# Designing a minibinder for an arginine-rich site on a biotin ligase

How does a small protein grip a surface that water already suits so well? This site on the biotin--[biotin carboxyl-carrier protein] ligase of Cardiobacterium mixes long, positively charged arginines with serines, glutamines and scattered nonpolar residues. A binder has to compensate for the water it strips from each polar group.

The target sequence, which may be one domain of the enzyme: MPETRLFEAFAAQPAWAESELAQHLATTPAALRMLLADLHARGILHVAESADGWRLNPPPELLDAAYLRAACPQAPIYLDVVTDSTNSVLARLHSPANGTIALAEYQSAGRGRRGRHWQSPFAGQIILSHYWHYPEPAAAAALSIGLGLTAAEALLQAGFPVRLKWPNDLYLDGRKLGGILVETHTGAQGIATIAGIGINLQPLPGINQPHAALSEAGPIARNALTAALINAWRAACAAHPAARTDYPARWRELDLYYGQSVCLSHAQGSSRGINCGIDAAGQLLLEDTDGNIHPWAAGDISLRPVSFHNTGDNS

The 64-residue starting minibinder: KERLAEGKLTLKHKKTGEEETVTIAVMLNYFPSLMDAAQYEVDEIDALSENYDLVDVEIVEELN

The predicted pose of the binder on its target:
Amino acid sequence: MPETRLFEAFAAQPAWAESELAQHLATTPAALRMLLADLHARGILHVAESADGWRLNPPPELLDAAYLRAACPQAPIYLDVVTDSTNSVLARLHSPANGTIALAEYQSAGRGRRGRHWQSPFAGQIILSHYWHYPEPAAAAALSIGLGLTAAEALLQAGFPVRLKWPNDLYLDGRKLGGILVETHTGAQGIATIAGIGINLQPLPGINQPHAALSEAGPIARNALTAALINAWRAACAAHPAARTDYPARWRELDLYYGQSVCLSHAQGSSRGINCGIDAAGQLLLEDTDGNIHPWAAGDISLRPVSFHNTGDNS
Amino acid sequence: KERLAEGKLTLKHKKTGEEETVTIAVMLNYFPSLMDAAQYEVDEIDALSENYDLVDVEIVEELN
Repeated sequence: MPETRLFEAFAAQPAWAESELAQHLATTPAALRMLLADLHARGILHVAESADGWRLNPPPELLDAAYLRAACPQAPIYLDVVTDSTNSVLARLHSPANGTIALAEYQSAGRGRRGRHWQSPFAGQIILSHYWHYPEPAAAAALSIGLGLTAAEALLQAGFPVRLKWPNDLYLDGRKLGGILVETHTGAQGIATIAGIGINLQPLPGINQPHAALSEAGPIARNALTAALINAWRAACAAHPAARTDYPARWRELDLYYGQSVCLSHAQGSSRGINCGIDAAGQLLLEDTDGNIHPWAAGDISLRPVSFHNTGDNS
Repeated sequence: KERLAEGKLTLKHKKTGEEETVTIAVMLNYFPSLMDAAQYEVDEIDALSENYDLVDVEIVEELN
């Protein structure tokens, strides 16, 4: 895989003479230039050419395994330059310890919600997966909510004014910053949970869909922020499921659309109402026009804000 | 800022080939076509993306 070896080369050192890099990859300078141009056009890898060769530009803060393991010592940390997905790294482990982490600079098969490909430029995101096993399968309920709350609170503590869109999206300045995917495997011993998060550090060039990145709000200490997220998620999973009673109040503080008119799209059509936050099971609470509150489960709906002129108000 | 509308989607069942319609919220901005915008929303709803192909969409009402 020529892309894999190229990413590994730049992870090992940030700058390369062209002939050295071509030799390291067992290719020609012409083939190397074509590969770099292709990855640049796809928004995956950005390099600058100088008289001295090729350099990552802008230079990213690469993941520092020694720093992360020292800051987060409670369980193993797997760090790959390239992987298929960090969730899959953890899924292949046999009975990992609670709090086991997988990190990557690049995912070749990153997963989003509902099988969508998660776009992941090299070193342009926080790409993190976290393992936790619960003896009772019911404990997985609302875990995505608790992890979203905890991630948003850690980002707020770092100075990034993030909000949450139900059920599993992080927002900055009204645009999607990142998302969480929790995968579960029930067995005789309970339920294994693998929670993945992707957070955009830099804008995603060539993407028309609305998105945000942390660089829009200030400078980023990627390793410090990754460590804070690891420690926060380990603590959150240890407190879950008992901590669920606090989720509705914490969600209200961070809910992008709390108290607003929203439209829920689902397989049978749409429903309109007022976003009343969530219940302790993590269900969205929608107040209809009759004032009745109805719960909605994740996976059944797409939530969008709406603006309506109220009948009977001044115009 | 998001521009939303109610889109009437024509859906073809992957197994039976039967067509039906559903009216859902569709985000209009940031997509090159109405079909792309509708496909994005279909992909967000498991029951639709797993069982149907999107055939057509038309705007019924703008929401914002």

All structures and binding outcomes here come from computation, with nothing measured in a lab. Each step mutates the parent sequence, meaning the best design so far, and is compared with it. Residues belong to the binder unless marked as the target's.

## 1. What do E6R and I24Y do together?

E6R reverses a charge on the binder's first strand, and I24Y puts an aromatic ring on its second. The starting design has no reliable placement on the target, so the old residues' contacts are unknown.

Result: The pair ranks worse. The variant cannot be placed reliably either, which leaves the cause open.

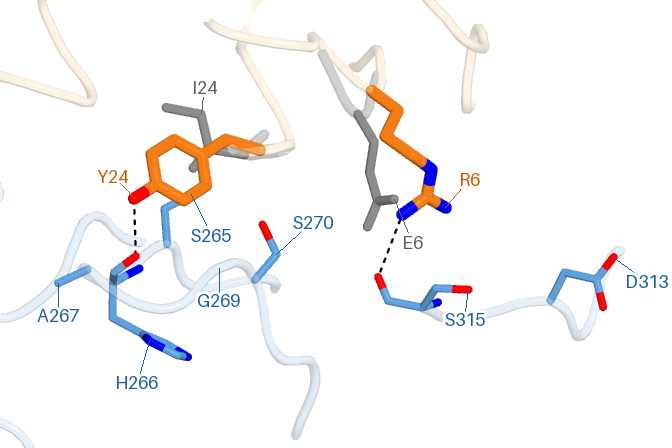
E6R and I24Y, with old side chains in gray, new ones in orange and target residues, including S265, A267 and S270, in blue. Each close-up shows one of several predicted models, with close polar atoms joined by dashes; a bond that most other predictions lack is treated as absent in the text.

## 2. How do L4D and L48F fare?

L4D swaps a first-strand leucine for a short acid, while L48F enlarges one in the second helix. Neither leucine has a known partner yet.

Result: Predicted binding is reduced. No trustworthy complex emerges, and either mutation could be responsible.

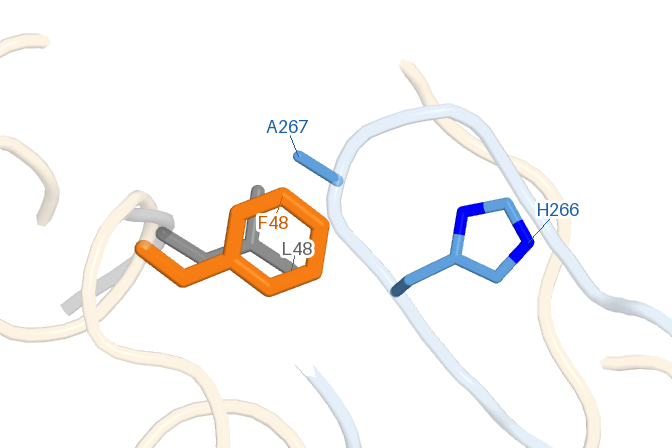
L48F beside target H266 and A267.

## 3. What about L48M?

The same helix leucine, its contacts still unknown, becomes a flexible, unbranched methionine.

Result: Predicted binding is essentially unchanged, and the parent sequence stays. The two side chains are similarly greasy, which may explain the tie, but the placement remains uncertain.

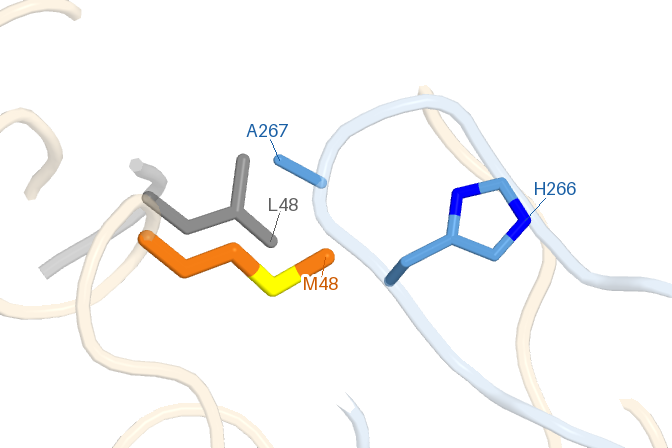
L48M beside target H266 and A267.

## 4. What happens with I45G?

This mutation removes the side chain of a loop isoleucine between the helices, whose partners cannot yet be assigned.

Result: The variant ranks worse, again without a dependable pose. Glycine may loosen the loop or give up useful packing.

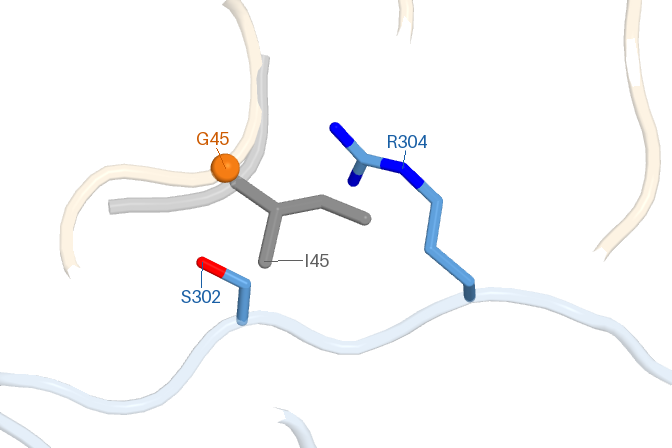
I45G near target S302 and R304, with the old binder overlaid on the new pose.

## 5. What does A25Q change?

A small second-strand alanine with no established contacts becomes a longer, polar glutamine.

Result: A25Q is predicted to diminish binding. Crowding is possible, but the modelled complex is too uncertain to show it.

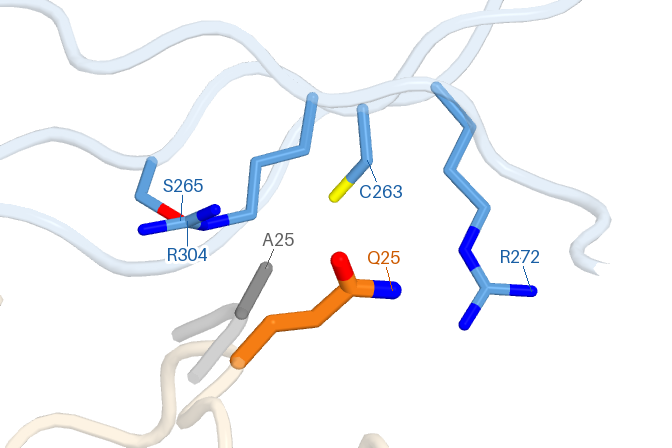
A25Q among target C263, S265, R272 and R304.

## 6. What is the effect of E6Q with E41M?

Two glutamates, on the first strand and first helix, lose their charge. What either touches in the parent sequence is unresolved.

Result: Predicted binding is reduced, and the binder still has no clear position. Less negative charge may suit an arginine-rich surface poorly, though the two effects cannot be separated.

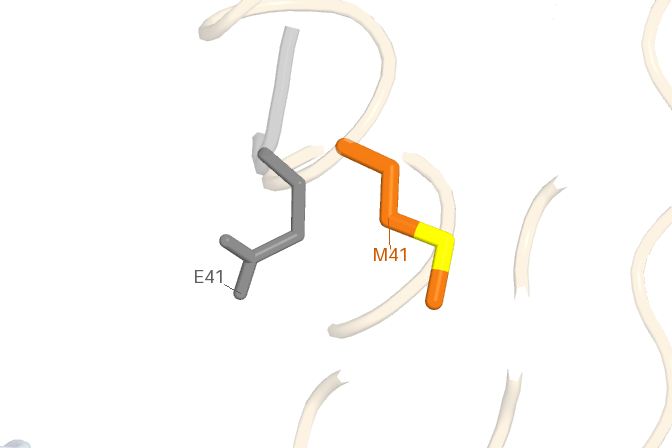
E41M, with the old binder overlaid on the new pose and no target residue near enough to draw.

## 7. How do M27I and A47E fare?

M27I puts a branched side chain on the second strand, and A47E adds an acid to the second helix. Neither old residue has assignable contacts.

Result: Predicted binding is greatly improved, and this becomes the parent sequence. The binder now has a well-defined pose. I27 rests against target R304, while E47 touches target A267 and makes a backbone hydrogen bond to target D300.

Isoleucine favors strands and can lie along the nonpolar stem of an arginine, and extra negative charge may suit the site overall. Either mutation, or both, could account for the gain.

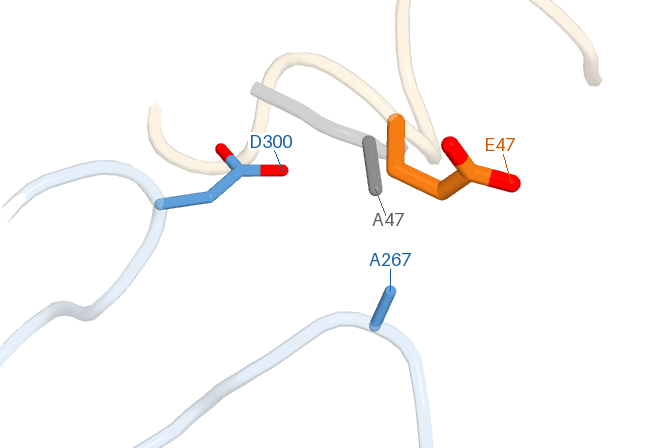
A47E with target A267 and D300.

## 8. What does E6R do alone?

In the new parent sequence, E6 hydrogen-bonds to target S270 and forms a salt bridge with target R272. E6R reverses its charge.

Result: The design ranks worse. R6 keeps the hydrogen bond but loses the salt bridge, and repulsion from target R272 is a likely cost. Elsewhere, Y40 shifts from target Q209 to target R116, and D46 loses its packing against target R114 and its hydrogen bond to target D300.

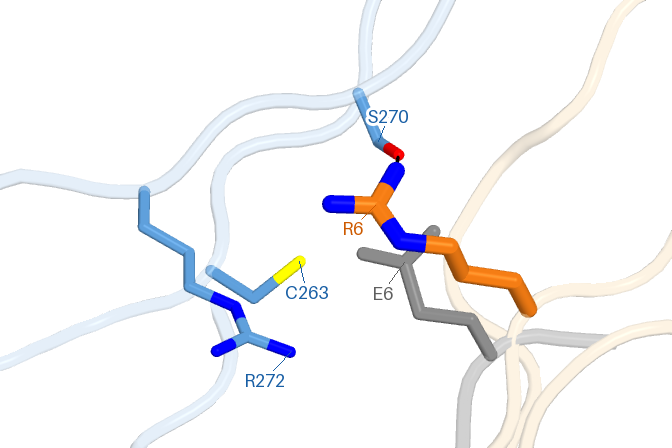
E6R with target C263, S270 and R272.

## 9. What happens with E2Y?

E2, in the loop that begins the binder, only grazes target R304. The mutation replaces this acid with an aromatic ring.

Result: E2Y is predicted to boost binding and is carried forward. Y2 settles against target P210 and P305. Aromatic rings stack well on prolines, which probably explains the gain.

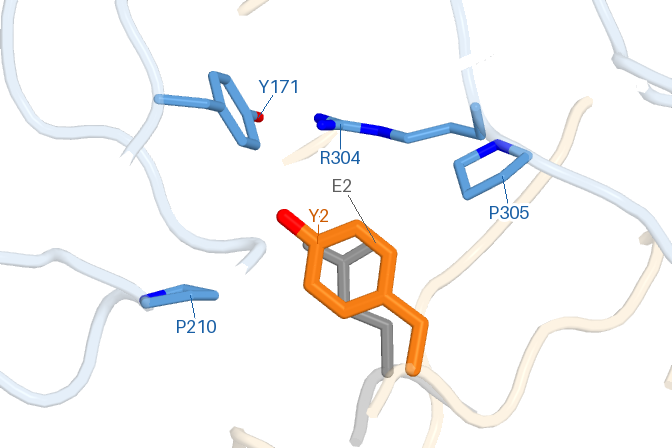
E2Y with target Y171, P210, R304 and P305.

## 10. What does E6Q do alone?

E6Q keeps the shape of the glutamate that meets target S270 and R272, but makes it neutral.

Result: The ranking is about the same, so E6 stays. Q6 retains the hydrogen bond to target S270 without the salt bridge. This suggests that the bridge adds little, and that E6R suffers more from introducing arginine than from removing the acid.

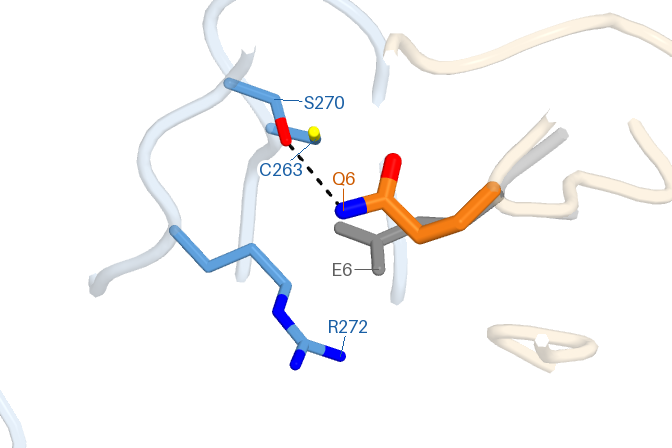
E6Q with target C263, S270 and R272.

## 11. How does L9Y fare?

L9, on the first strand, makes no lasting contact with the target. Tyrosine adds bulk and a hydroxyl group.

Result: Predicted binding is improved, and L9Y joins the parent sequence. Y9 has no lasting target contact either. Y2 gains a hydrogen bond to the backbone of target P305, while A25 loses its packing against target C263. The benefit may be indirect, and the contacts do not clearly explain it.

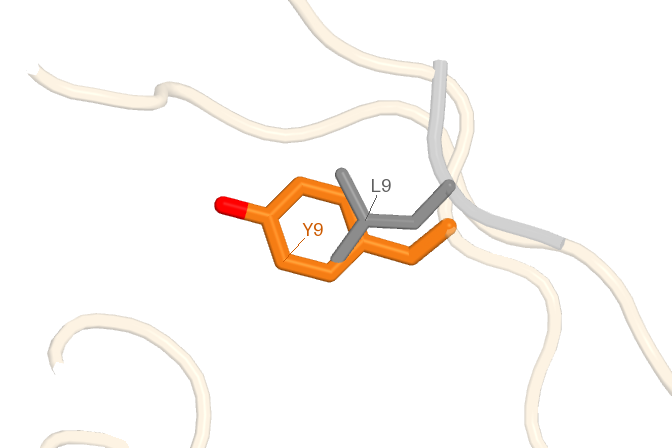
L9Y, with no target residue near enough to draw.

## 12. What do I27V and E44K do together?

I27V trims the side chain lying against target R304. E44K reverses the charge of a first-helix glutamate that forms a salt bridge with target R116.

Result: The pair ranks far worse, and the pose becomes unreliable. Lysine plausibly repels the nearby target arginines, but lost packing at position 27 may contribute.

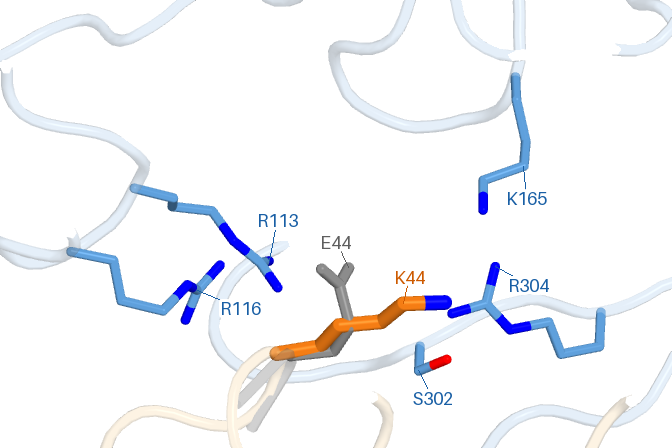
E44K overlaid on the earlier design's pose, near target residues including R113, R116 and K165.

## 13. What does D43I change?

D43, in the first helix, just brushes target R116. Isoleucine makes the position nonpolar and bulkier.

Result: Predicted binding is sharply reduced, with no dependable placement left. So light a contact does not explain the size of the drop. The aspartate may matter through longer-range attraction or the local shape of the helix.

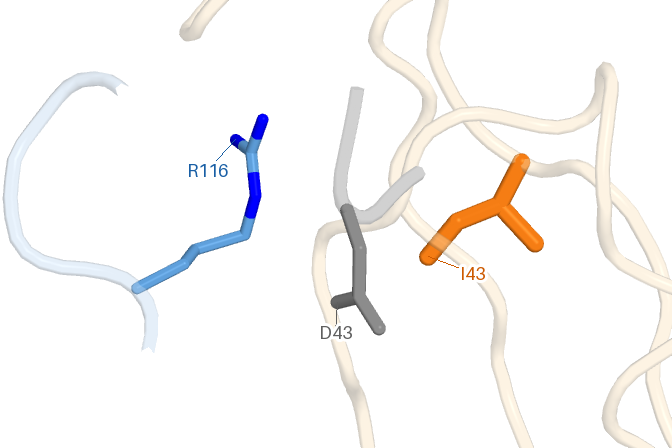
D43I overlaid on the earlier design's pose, beside target R116.

## 14. What about E44P?

This time the glutamate paired with target R116 changes alone, to proline.

Result: E44P ranks far worse, and the binder can no longer be placed with confidence. Proline removes both the charge and a backbone hydrogen-bond donor, so a lost salt bridge and a distorted helix are both plausible causes.

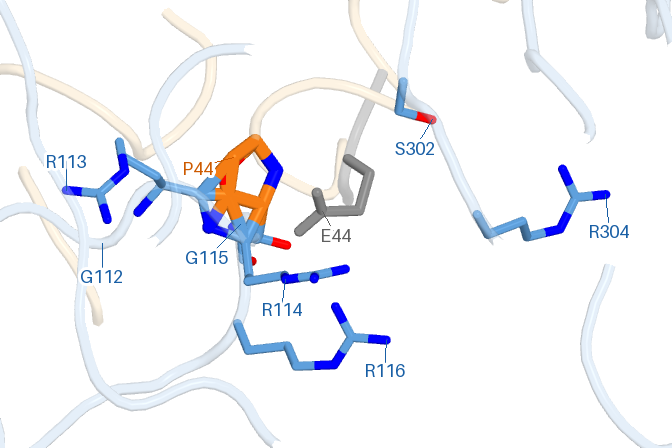
E44P near target residues including R113, R114 and R116.

## 15. How do K1V and L48N fare?

K1V replaces the terminal lysine, which touches target S315. L48N puts a polar amide where leucine rests on target A267.

Result: The pair is predicted to diminish binding greatly, and the pose turns uncertain. Asparagine may suit that nonpolar contact poorly, but neither mutation is tested alone.

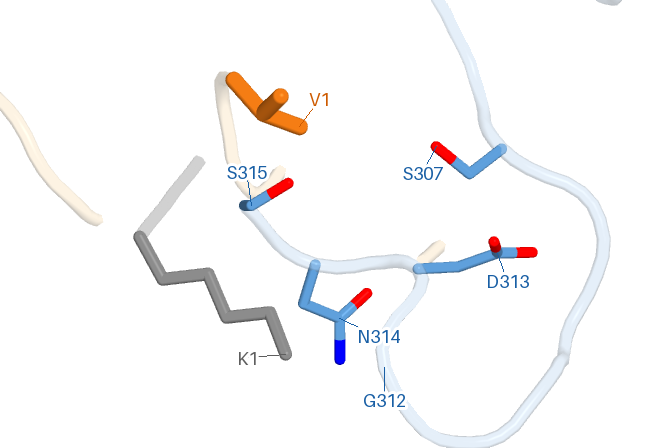
K1V overlaid on the earlier design's pose, near target residues including D313, N314 and S315.

## What this target wants from a binder

The best design comes from step 11. It carries E2Y, L9Y, M27I and A47E, ranks far better than the start and has a confidently predicted interface.

Its sequence: KYRLAEGKYTLKHKKTGEEETVTIAVILNYFPSLMDAAQYEVDEIDELSENYDLVDVEIVEELN

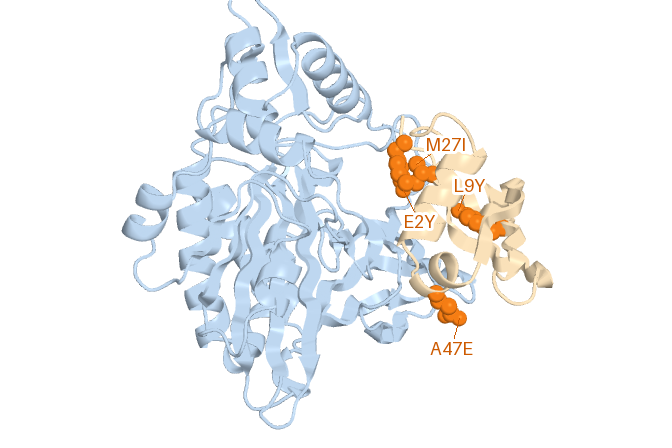
The whole final complex, with the target in pale blue, the binder in pale orange and side chains that differ from the start as orange spheres.

The predictions favor acids facing the target's arginines. E44 pairs with target R116, D46 with target R114, E41 with target R304, and E6 and E61 with target R272. Not every bridge appears essential, since neutral glutamine serves about as well at position 6.

They also favor nonpolar packing around those charges. Y2 lies on target P305, L4 and I27 on target R304, and I45 and L48 on target A267. Y30, F31 and P32 cover target residues 208 to 210, although no step tests them. The second strand adds backbone hydrogen bonds, from T23 to target S270 and from A25 to target S265. Tyrosine is preferred to leucine at position 9 despite making no steady contact.

The predictions argue against arginine at position 6, isoleucine at 43 and proline at 44, and, in the starting design, against glutamine at 25 and glycine at 45. Lysine at 44 and asparagine at 48 are also suspect, though each appears only alongside another mutation.